Mutating a minibinder against a Flavobacteriia UPF0102 protein

The target is UPF0102 protein SAMN05216474_2632, from Flavobacteriia.

Target sequence: MNQILGKLGENLAVQYLLDKGYTIVDRNYRYGRNEVDIIVSDQNHIVFVEVKTRNNNNIGEPYQAVTRKKQKQIIKVAHNYLVENNIETEARLDVISIVLNSKVKKIEHIEDAFHTV

Starting binder sequence: QKKKKKKKKKKKKRKKRQRKPVLREIMEEVAKMIEELYRKVRPNPGKSKEAREELKDLIEIFFDQAYELRQ

A model of the two together, with the target as the first chain:
């Protein structure tokens, strides 16, 4: 169930991003032991997206921040991707938080959720 | 002008091609969740009210995705 929930959340995030007009550039991109869930682009940015999915509807528990360890991992992967592909476009790091175990599917998209440095 | 129109049409076709595999994967994932949850509800129906509500939600998601696939 939890692995299925994670895959479903990632696919719903991809669907959401496509509906917003982004183009999917890559998914589950790995560098070393580190991975970023989704890479998308628009006219002005290349965006690295981390997806957080949960199956409870706790009113008192808002979106949980990505840990500093995970932030560092994503930054390393993003840097490698930019270098390997000679990308000069402005980079952005986003989080999508999804709750799926209720009558209401909730998707929160946090643009520019964390920075390098 | 023709170059700009052709580029926009190519971009739209590319985005459309990206949507269908995602819709199919979502339907498959939801179908698996429906099956697993149904197995939990079936033996203990009186104790499974929240599981029954979740099952209804998953069934709605499944049919919503099926509708999107036809567009």

Every structure here is predicted, and all binding outcomes are inferred from those models rather than measured.

1. Q: Would Ile61Tyr tighten or loosen the binder's grip on the target? A: Loosen it, the prediction says. Ile61, on the binder's second helix, has no steady contact with the target, yet with tyrosine there the model cannot place the binder reliably. No lost contact explains this, though the larger ring might disturb the binder's own packing. The starting design remains the current lead.

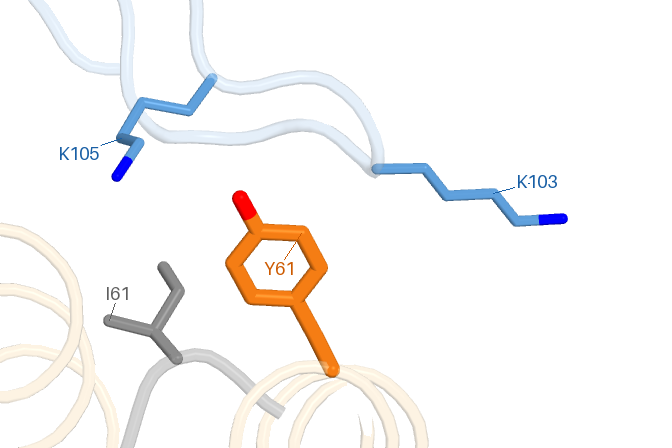
Ile61Tyr overlaid on the earlier design's pose, with the old side chain in gray, the new one in orange, and target Lys103 and Lys105 in blue. Throughout, dashed lines are the polar contacts of just the one model drawn; the text follows the consensus of the predictions, so the two can differ.

2. Q: What happens to binding if I introduce Lys11Leu, Glu29Gln and Val30Ile? A: Predicted binding stays put. All three sit on the first helix. Position 11 only grazes target Thr23 and Gln43 either way. Gln29 keeps glutamate's packing against target Lys7 and Leu8 and its hydrogen bond to Asn11, suggesting that the negative charge is dispensable. Ile30 rests on target Leu8 as valine did. None is carried forward.

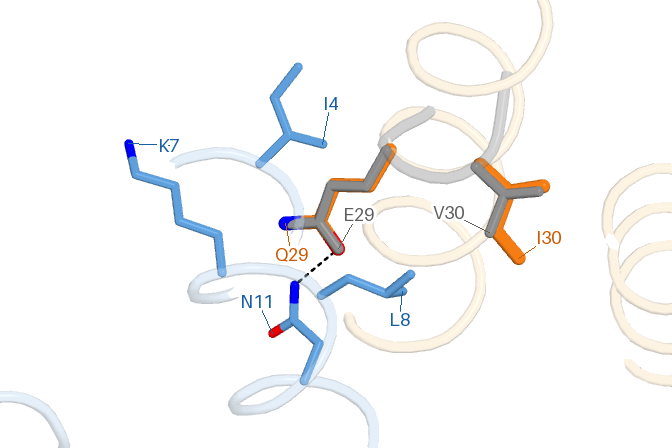
Glu29Gln and Val30Ile beside target Ile4, Lys7, Leu8 and Asn11.

3. Q: What is the verdict on Glu36Lys: a help, a hindrance, or neither? A: A major hindrance to predicted binding. Glu36, on the first helix, lies against target Met1, while the mutant has no dependable bound position. Reversing the charge may be the trouble, since it puts another lysine between the binder's own Lys32 and Lys40. The current lead stays.

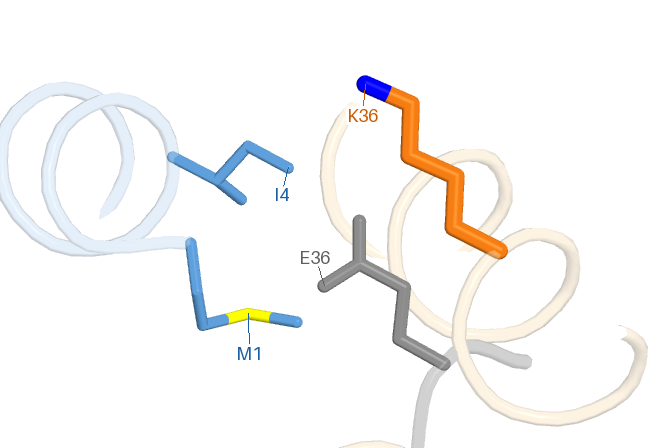
Glu36Lys with target Met1 and Ile4.

4. Q: Does the mutant with Gln18Met and Glu29Gln bind better or worse than the current lead? A: Much worse; predicted binding drops sharply, and no convincing complex emerges. The binder's Gln18 touches target Leu18 and Ile24 and hydrogen-bonds to the Ile24 backbone, a bond methionine's side chain cannot replace. Glu29Gln kept its contacts in mutant 2, so suspicion falls on Gln18Met or the combination. Both are dropped.

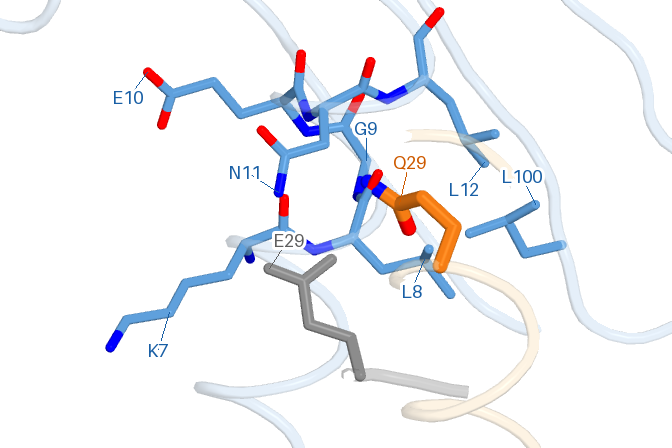
Glu29Gln overlaid on the earlier pose, near target Lys7, Leu8, Asn11 and Leu12.

5. Q: Does the Arg19Leu mutant lose affinity for the target? A: No, it is predicted to gain affinity. Arg19, on the first helix, lay against target Leu18 and formed a salt bridge with Asp19. Leucine gives up the bridge and nestles against target Gln15 and Leu18, plausibly a better match for that partly nonpolar helix surface. The binder's Lys15 now reaches target Leu18 and pairs with Asp19, while its Lys11 meets target Gly21. This becomes the current lead.

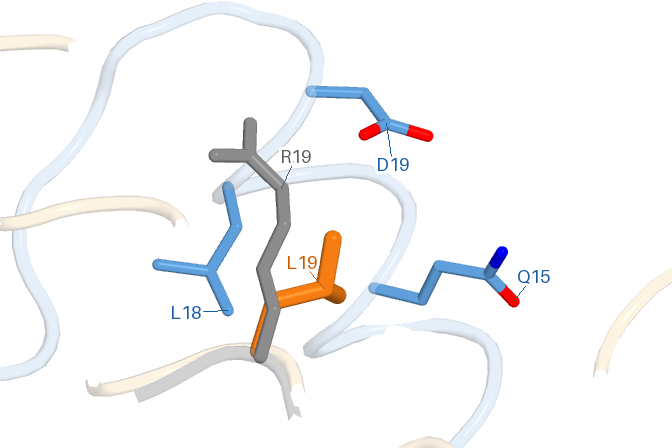
Arg19Leu beside target Gln15, Leu18 and Asp19.

6. Q: Can I order Ile26Met, Glu53Asp and Glu68Asp together without worrying about losing binding? A: No, binding is expected to drop steeply. The binder's Ile26 sits among target Leu8, Asn11, Leu12 and Gln15, whereas its second-helix Glu53 and Glu68 merely brush target Ser102 and Gln15, respectively. The mutant's placement is uncertain. Trading a compact, branched side chain for flexible methionine is the likeliest cause, though it is not tested alone. Nothing is kept.

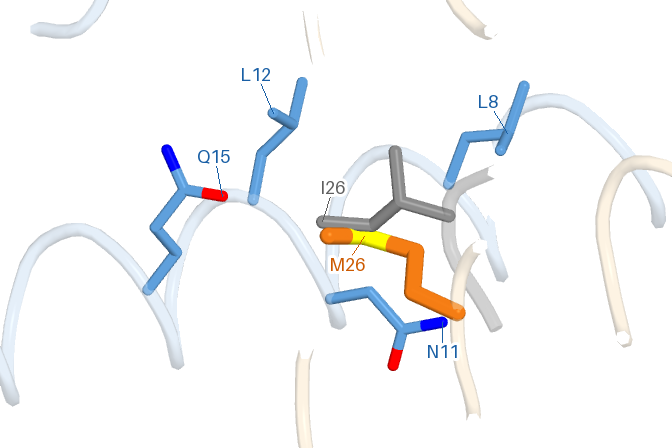
Ile26Met among target Leu8, Asn11, Leu12 and Gln15.

7. Q: Would Ile26Tyr with Glu54Thr tighten or loosen the grip? A: Loosen it, according to the model, which finds no trustworthy arrangement. The binder's Glu54 has no consistent target contact to lose. That points toward position 26, where a bulky, hydroxyl-bearing ring may not fit the space isoleucine fills by target Leu8 and Leu12. The current lead stands.

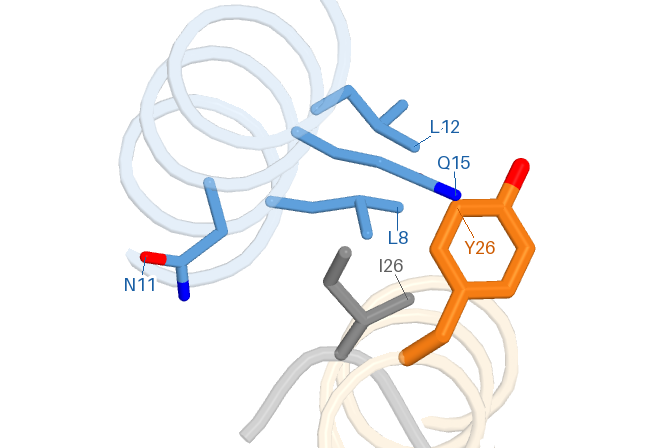
Ile26Tyr overlaid on the earlier pose, with target Leu8, Asn11, Leu12 and Gln15.

8. Q: Suppose I introduce Lys15Ile and Glu25Asp. What happens to binding? A: It stays about level in the prediction. Ile15 keeps contact with target Leu18 and exchanges the Asp19 salt bridge for packing against Gly21, Tyr22 and Thr23. The shorter Asp25 loses glutamate's hydrogen bond to target Asn11. Elsewhere, binder Lys11 shifts from target Gly21 to Thr23, and binder Glu36 leaves target Met1. Gains and losses may cancel, and neither mutation is retained.

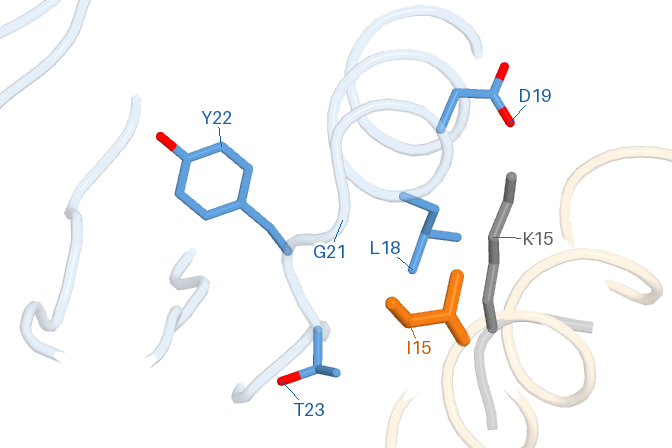
Lys15Ile with target Leu18, Asp19, Gly21, Tyr22 and Thr23.

9. Q: Are Gln18Ala and Ile26Arg a help, a hindrance, or neither? A: A severe hindrance in the model, with no clear binding mode left. Alanine lacks the amide that bonds to the backbone of target Ile24, and arginine brings a charge to the site beside target Leu8 and Leu12. Either could be costly, and their effects cannot be separated. Both are discarded.

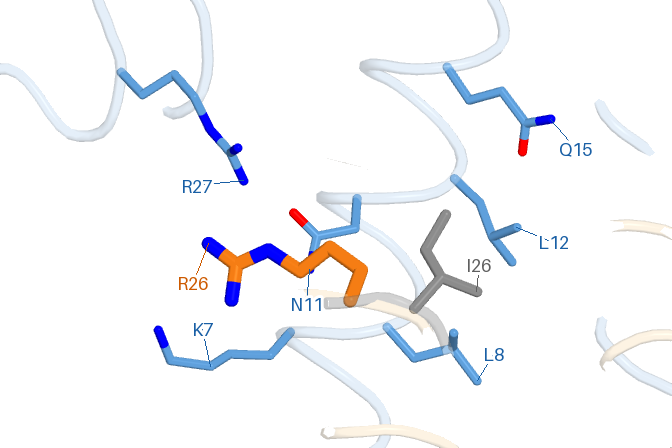
Ile26Arg overlaid on the earlier pose, near target Leu8, Asn11, Leu12 and Gln15.

10. Q: Does a mutant carrying Lys15Ala, Ile26Phe and Glu36Phe bind better or worse than the current lead? A: Far worse, by prediction. Alanine cannot form binder Lys15's salt bridge to target Asp19, while large rings replace the side chains facing target Leu8 and Met1. The binder no longer docks convincingly. Crowding at position 26 would fit the tyrosine result, but any of the three could contribute. None goes forward.

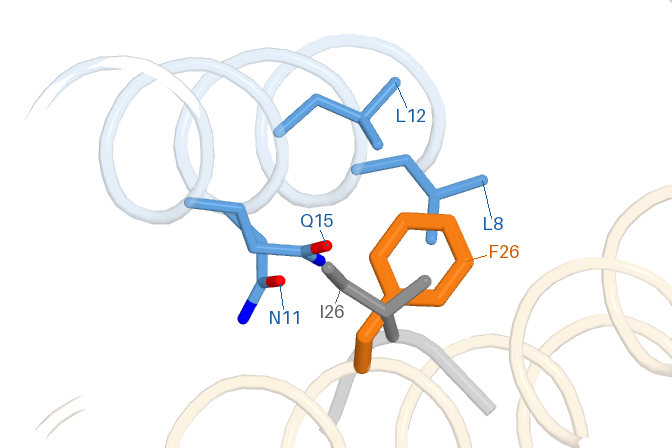
Ile26Phe among target Leu8, Asn11, Leu12 and Gln15.

11. Q: Does the binder lose affinity with Lys15Arg and Glu68Leu? A: No, its computed affinity rises. Where lysine paired with target Asp19, Arg15 lies along target Leu18, Gly21 and Tyr22 and hydrogen-bonds to the Gly21 backbone, although binder Lys11 loses its packing there. Position 68 only skims target Gln15 before and after. Arginine's reach and hydrogen-bond donors may suit this loop, but the mutations are not tested separately. Both join the current lead.

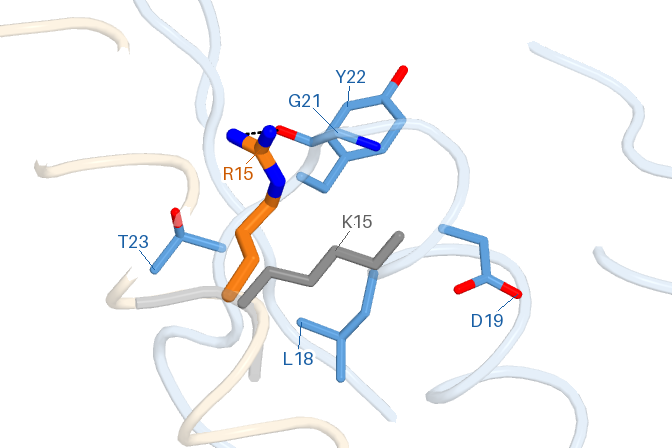
Lys15Arg beside target Leu18, Asp19, Gly21, Tyr22 and Thr23.

12. Q: Can I order Glu29Val without fear of losing binding? A: No, predicted binding falls a long way. The binder's Glu29 stretches across target Lys7 and Leu8 and hydrogen-bonds to Asn11; with valine, the model cannot settle on a complex. Valine is short, has no polar tip and is less comfortable in helices. Since glutamine was tolerated, reach and hydrogen bonding probably matter more than charge. Glu29 stays.

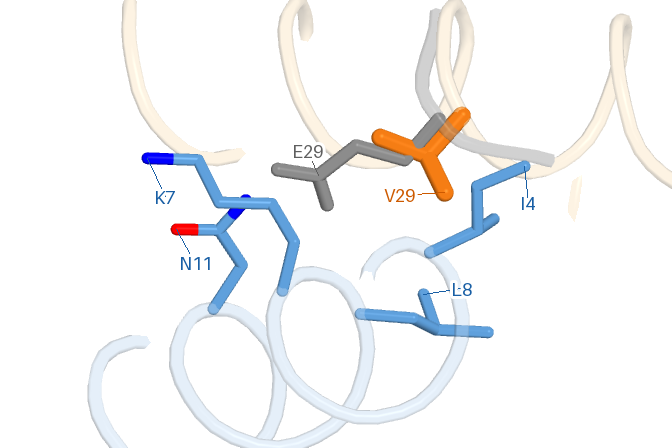
Glu29Val with target Ile4, Lys7, Leu8 and Asn11.

13. Q: Would Glu53Asp alone tighten or loosen the grip? A: Likely neither, the prediction suggests. Both acidic side chains make only glancing contact with Ser102 in a target loop, so shortening has little to disturb. This also makes Glu53Asp a less likely culprit in mutant 6. The current lead is unchanged.

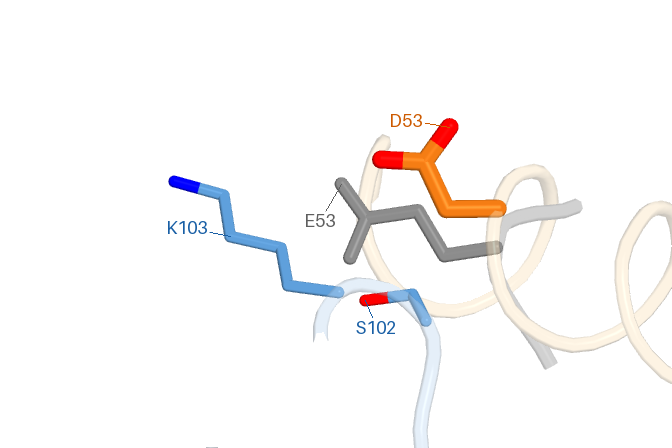
Glu53Asp near target Ser102 and Lys103.

14. Q: What happens to binding when Gln18Met and Glu53Met go in together? A: Predicted binding decreases. Met18 still rests against target Leu18 and Ile24, but the hydrogen bond to the Ile24 backbone disappears, and binder Arg14 loses its packing against target Thr23. Position 53 still just grazes target Ser102. Together with mutant 4, this suggests that packing alone cannot replace glutamine's amide. Neither is adopted.

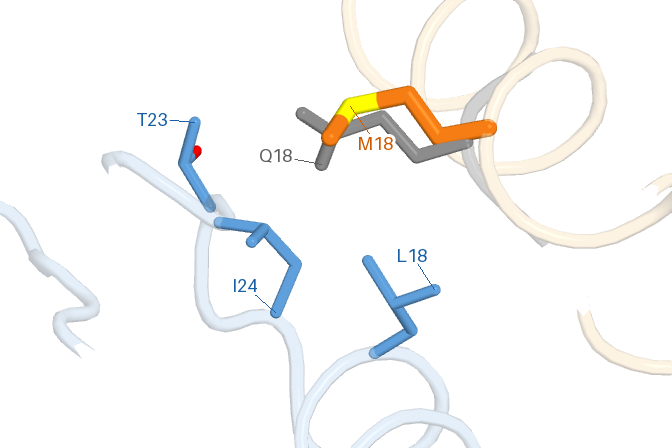
Gln18Met beside target Leu18, Thr23 and Ile24.

15. Q: What is the verdict on Glu29Trp, Glu36Lys and Ile61Trp: help, hindrance, or neither? A: A large predicted hindrance, leaving the binder's position unresolved. Tryptophan replaces the glutamate that bonds to target Asn11. Binder Glu36 and Ile61 only brush target Ile4 and Leu100, respectively, in the current lead, but lysine at 36 and a ring at 61 have each fared poorly alone. The blame may be shared, and all three are dropped.

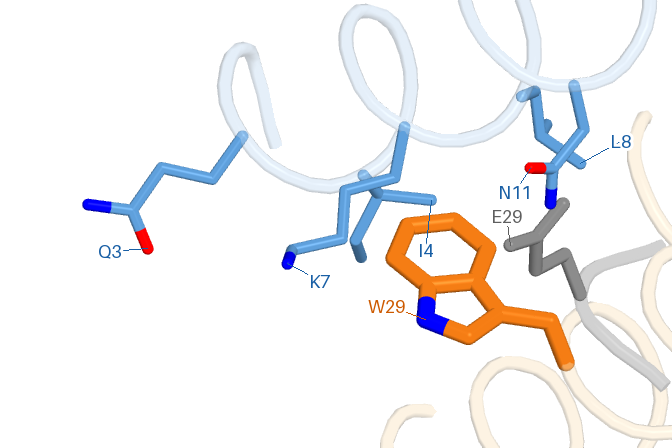
Glu29Trp with target Gln3, Ile4, Lys7, Leu8 and Asn11.

16. Q: Does the mutant with Glu36Ile, Glu54Asp and Leu58Tyr bind better or worse than the current lead? A: Better; modelled binding improves. Ile36 settles against target Met1, a nonpolar pairing, where glutamate only skimmed Ile4. On the second helix, positions 54 and 58 previously had no steady target contact; now Tyr58 reaches target Leu8 and Asp54 grazes target Asn56. Binder Lys32 gains contact with target Ile4, while binder Met33 loses target Leu8. Added hydrophobic packing plausibly explains the gain, though no mutation is isolated. All three enter the current lead.

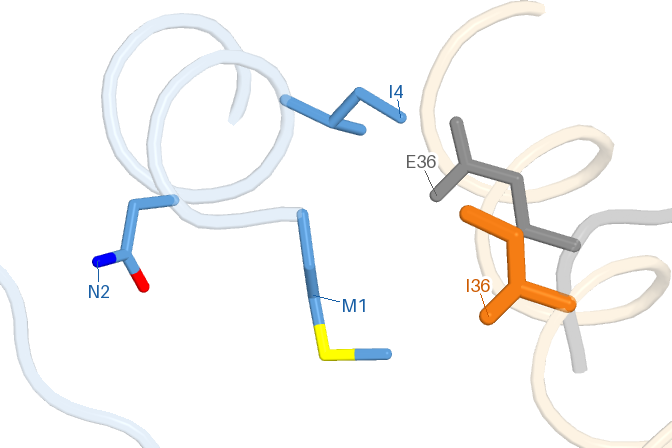
Glu36Ile beside target Met1, Asn2 and Ile4.

17. Q: Does the binder lose affinity with Leu19Phe, Glu50Met and Gln65Asp? A: Yes, much of its predicted affinity is lost, along with any well-defined placement. Phenylalanine may be too large for leucine's spot against target Gln15 and Leu18, and aspartate may be too short to keep binder Gln65's hydrogen bond to target Gln15. Binder Glu50 scarcely meets target Asn57, making it a weaker suspect. None is kept.

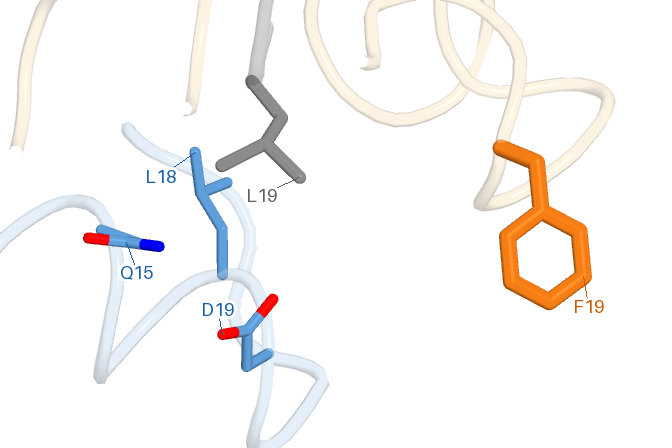
Leu19Phe overlaid on the earlier pose, with target Gln15, Leu18 and Asp19.

18. Q: Can I order Met33Ile with Val41Ile without worrying about losing binding? A: Yes, binding is predicted to improve. Ile33 lies against target Met1 and Ile4 just as methionine did, and position 41, further along the first helix, makes no lasting target contact either way. Binder Lys32 even loses its packing against target Ile4, so the contacts do not explain the gain. Both mutations are carried forward.

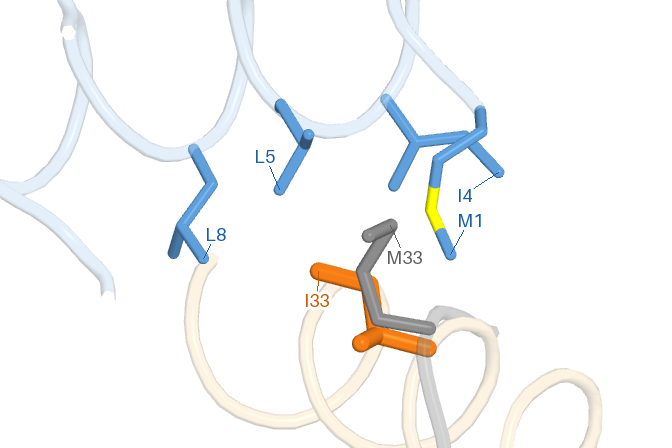
Met33Ile with target Met1, Ile4, Leu5 and Leu8.

Mutant 18 is the best design overall, with a confidently modelled interface and far better predicted binding than the start. It carries Lys15Arg, Arg19Leu, Met33Ile, Glu36Ile, Val41Ile, Glu54Asp, Leu58Tyr and Glu68Leu.

Final binder sequence: QKKKKKKKKKKKKRRKRQLKPVLREIMEEVAKIIEILYRKIRPNPGKSKEAREDLKDYIEIFFDQAYLLRQ

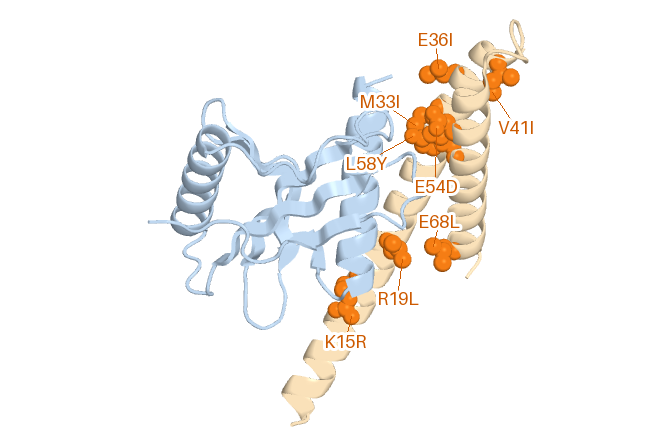
The final complex, with the target in pale blue, the binder in pale orange and side chains that differ from the start as orange spheres.

So what does this target want? The predictions favor a binder helix that lays medium-sized nonpolar side chains along the target's N-terminal helix. Binder Leu19 meets target Gln15 and Leu18, and is the only improvement traced to a single mutation. Binder Val22, Ile26 and Val30 cover the stretch from target Gln15 back to Leu8, and binder Ile33 and Ile36 cover the patch around target Met1. From the second helix, Tyr58 adds packing against target Leu8.

Around that strip, the models favor polar side chains long enough to make hydrogen bonds. Binder Arg15 and Gln18 reach the backbones of target Gly21 and Ile24, binder Glu25 and Glu29 bond to target Asn11, and binder Gln65 bonds to target Gln15. Glutamine also appears acceptable at position 29.

The predictions argue most directly against valine at binder position 29, lysine at 36 and tyrosine at 61, each tested alone. On the less direct evidence of combined mutations, they also favor keeping Ile26 and Gln18, and avoiding large aromatic rings at positions 19, 26 and 29.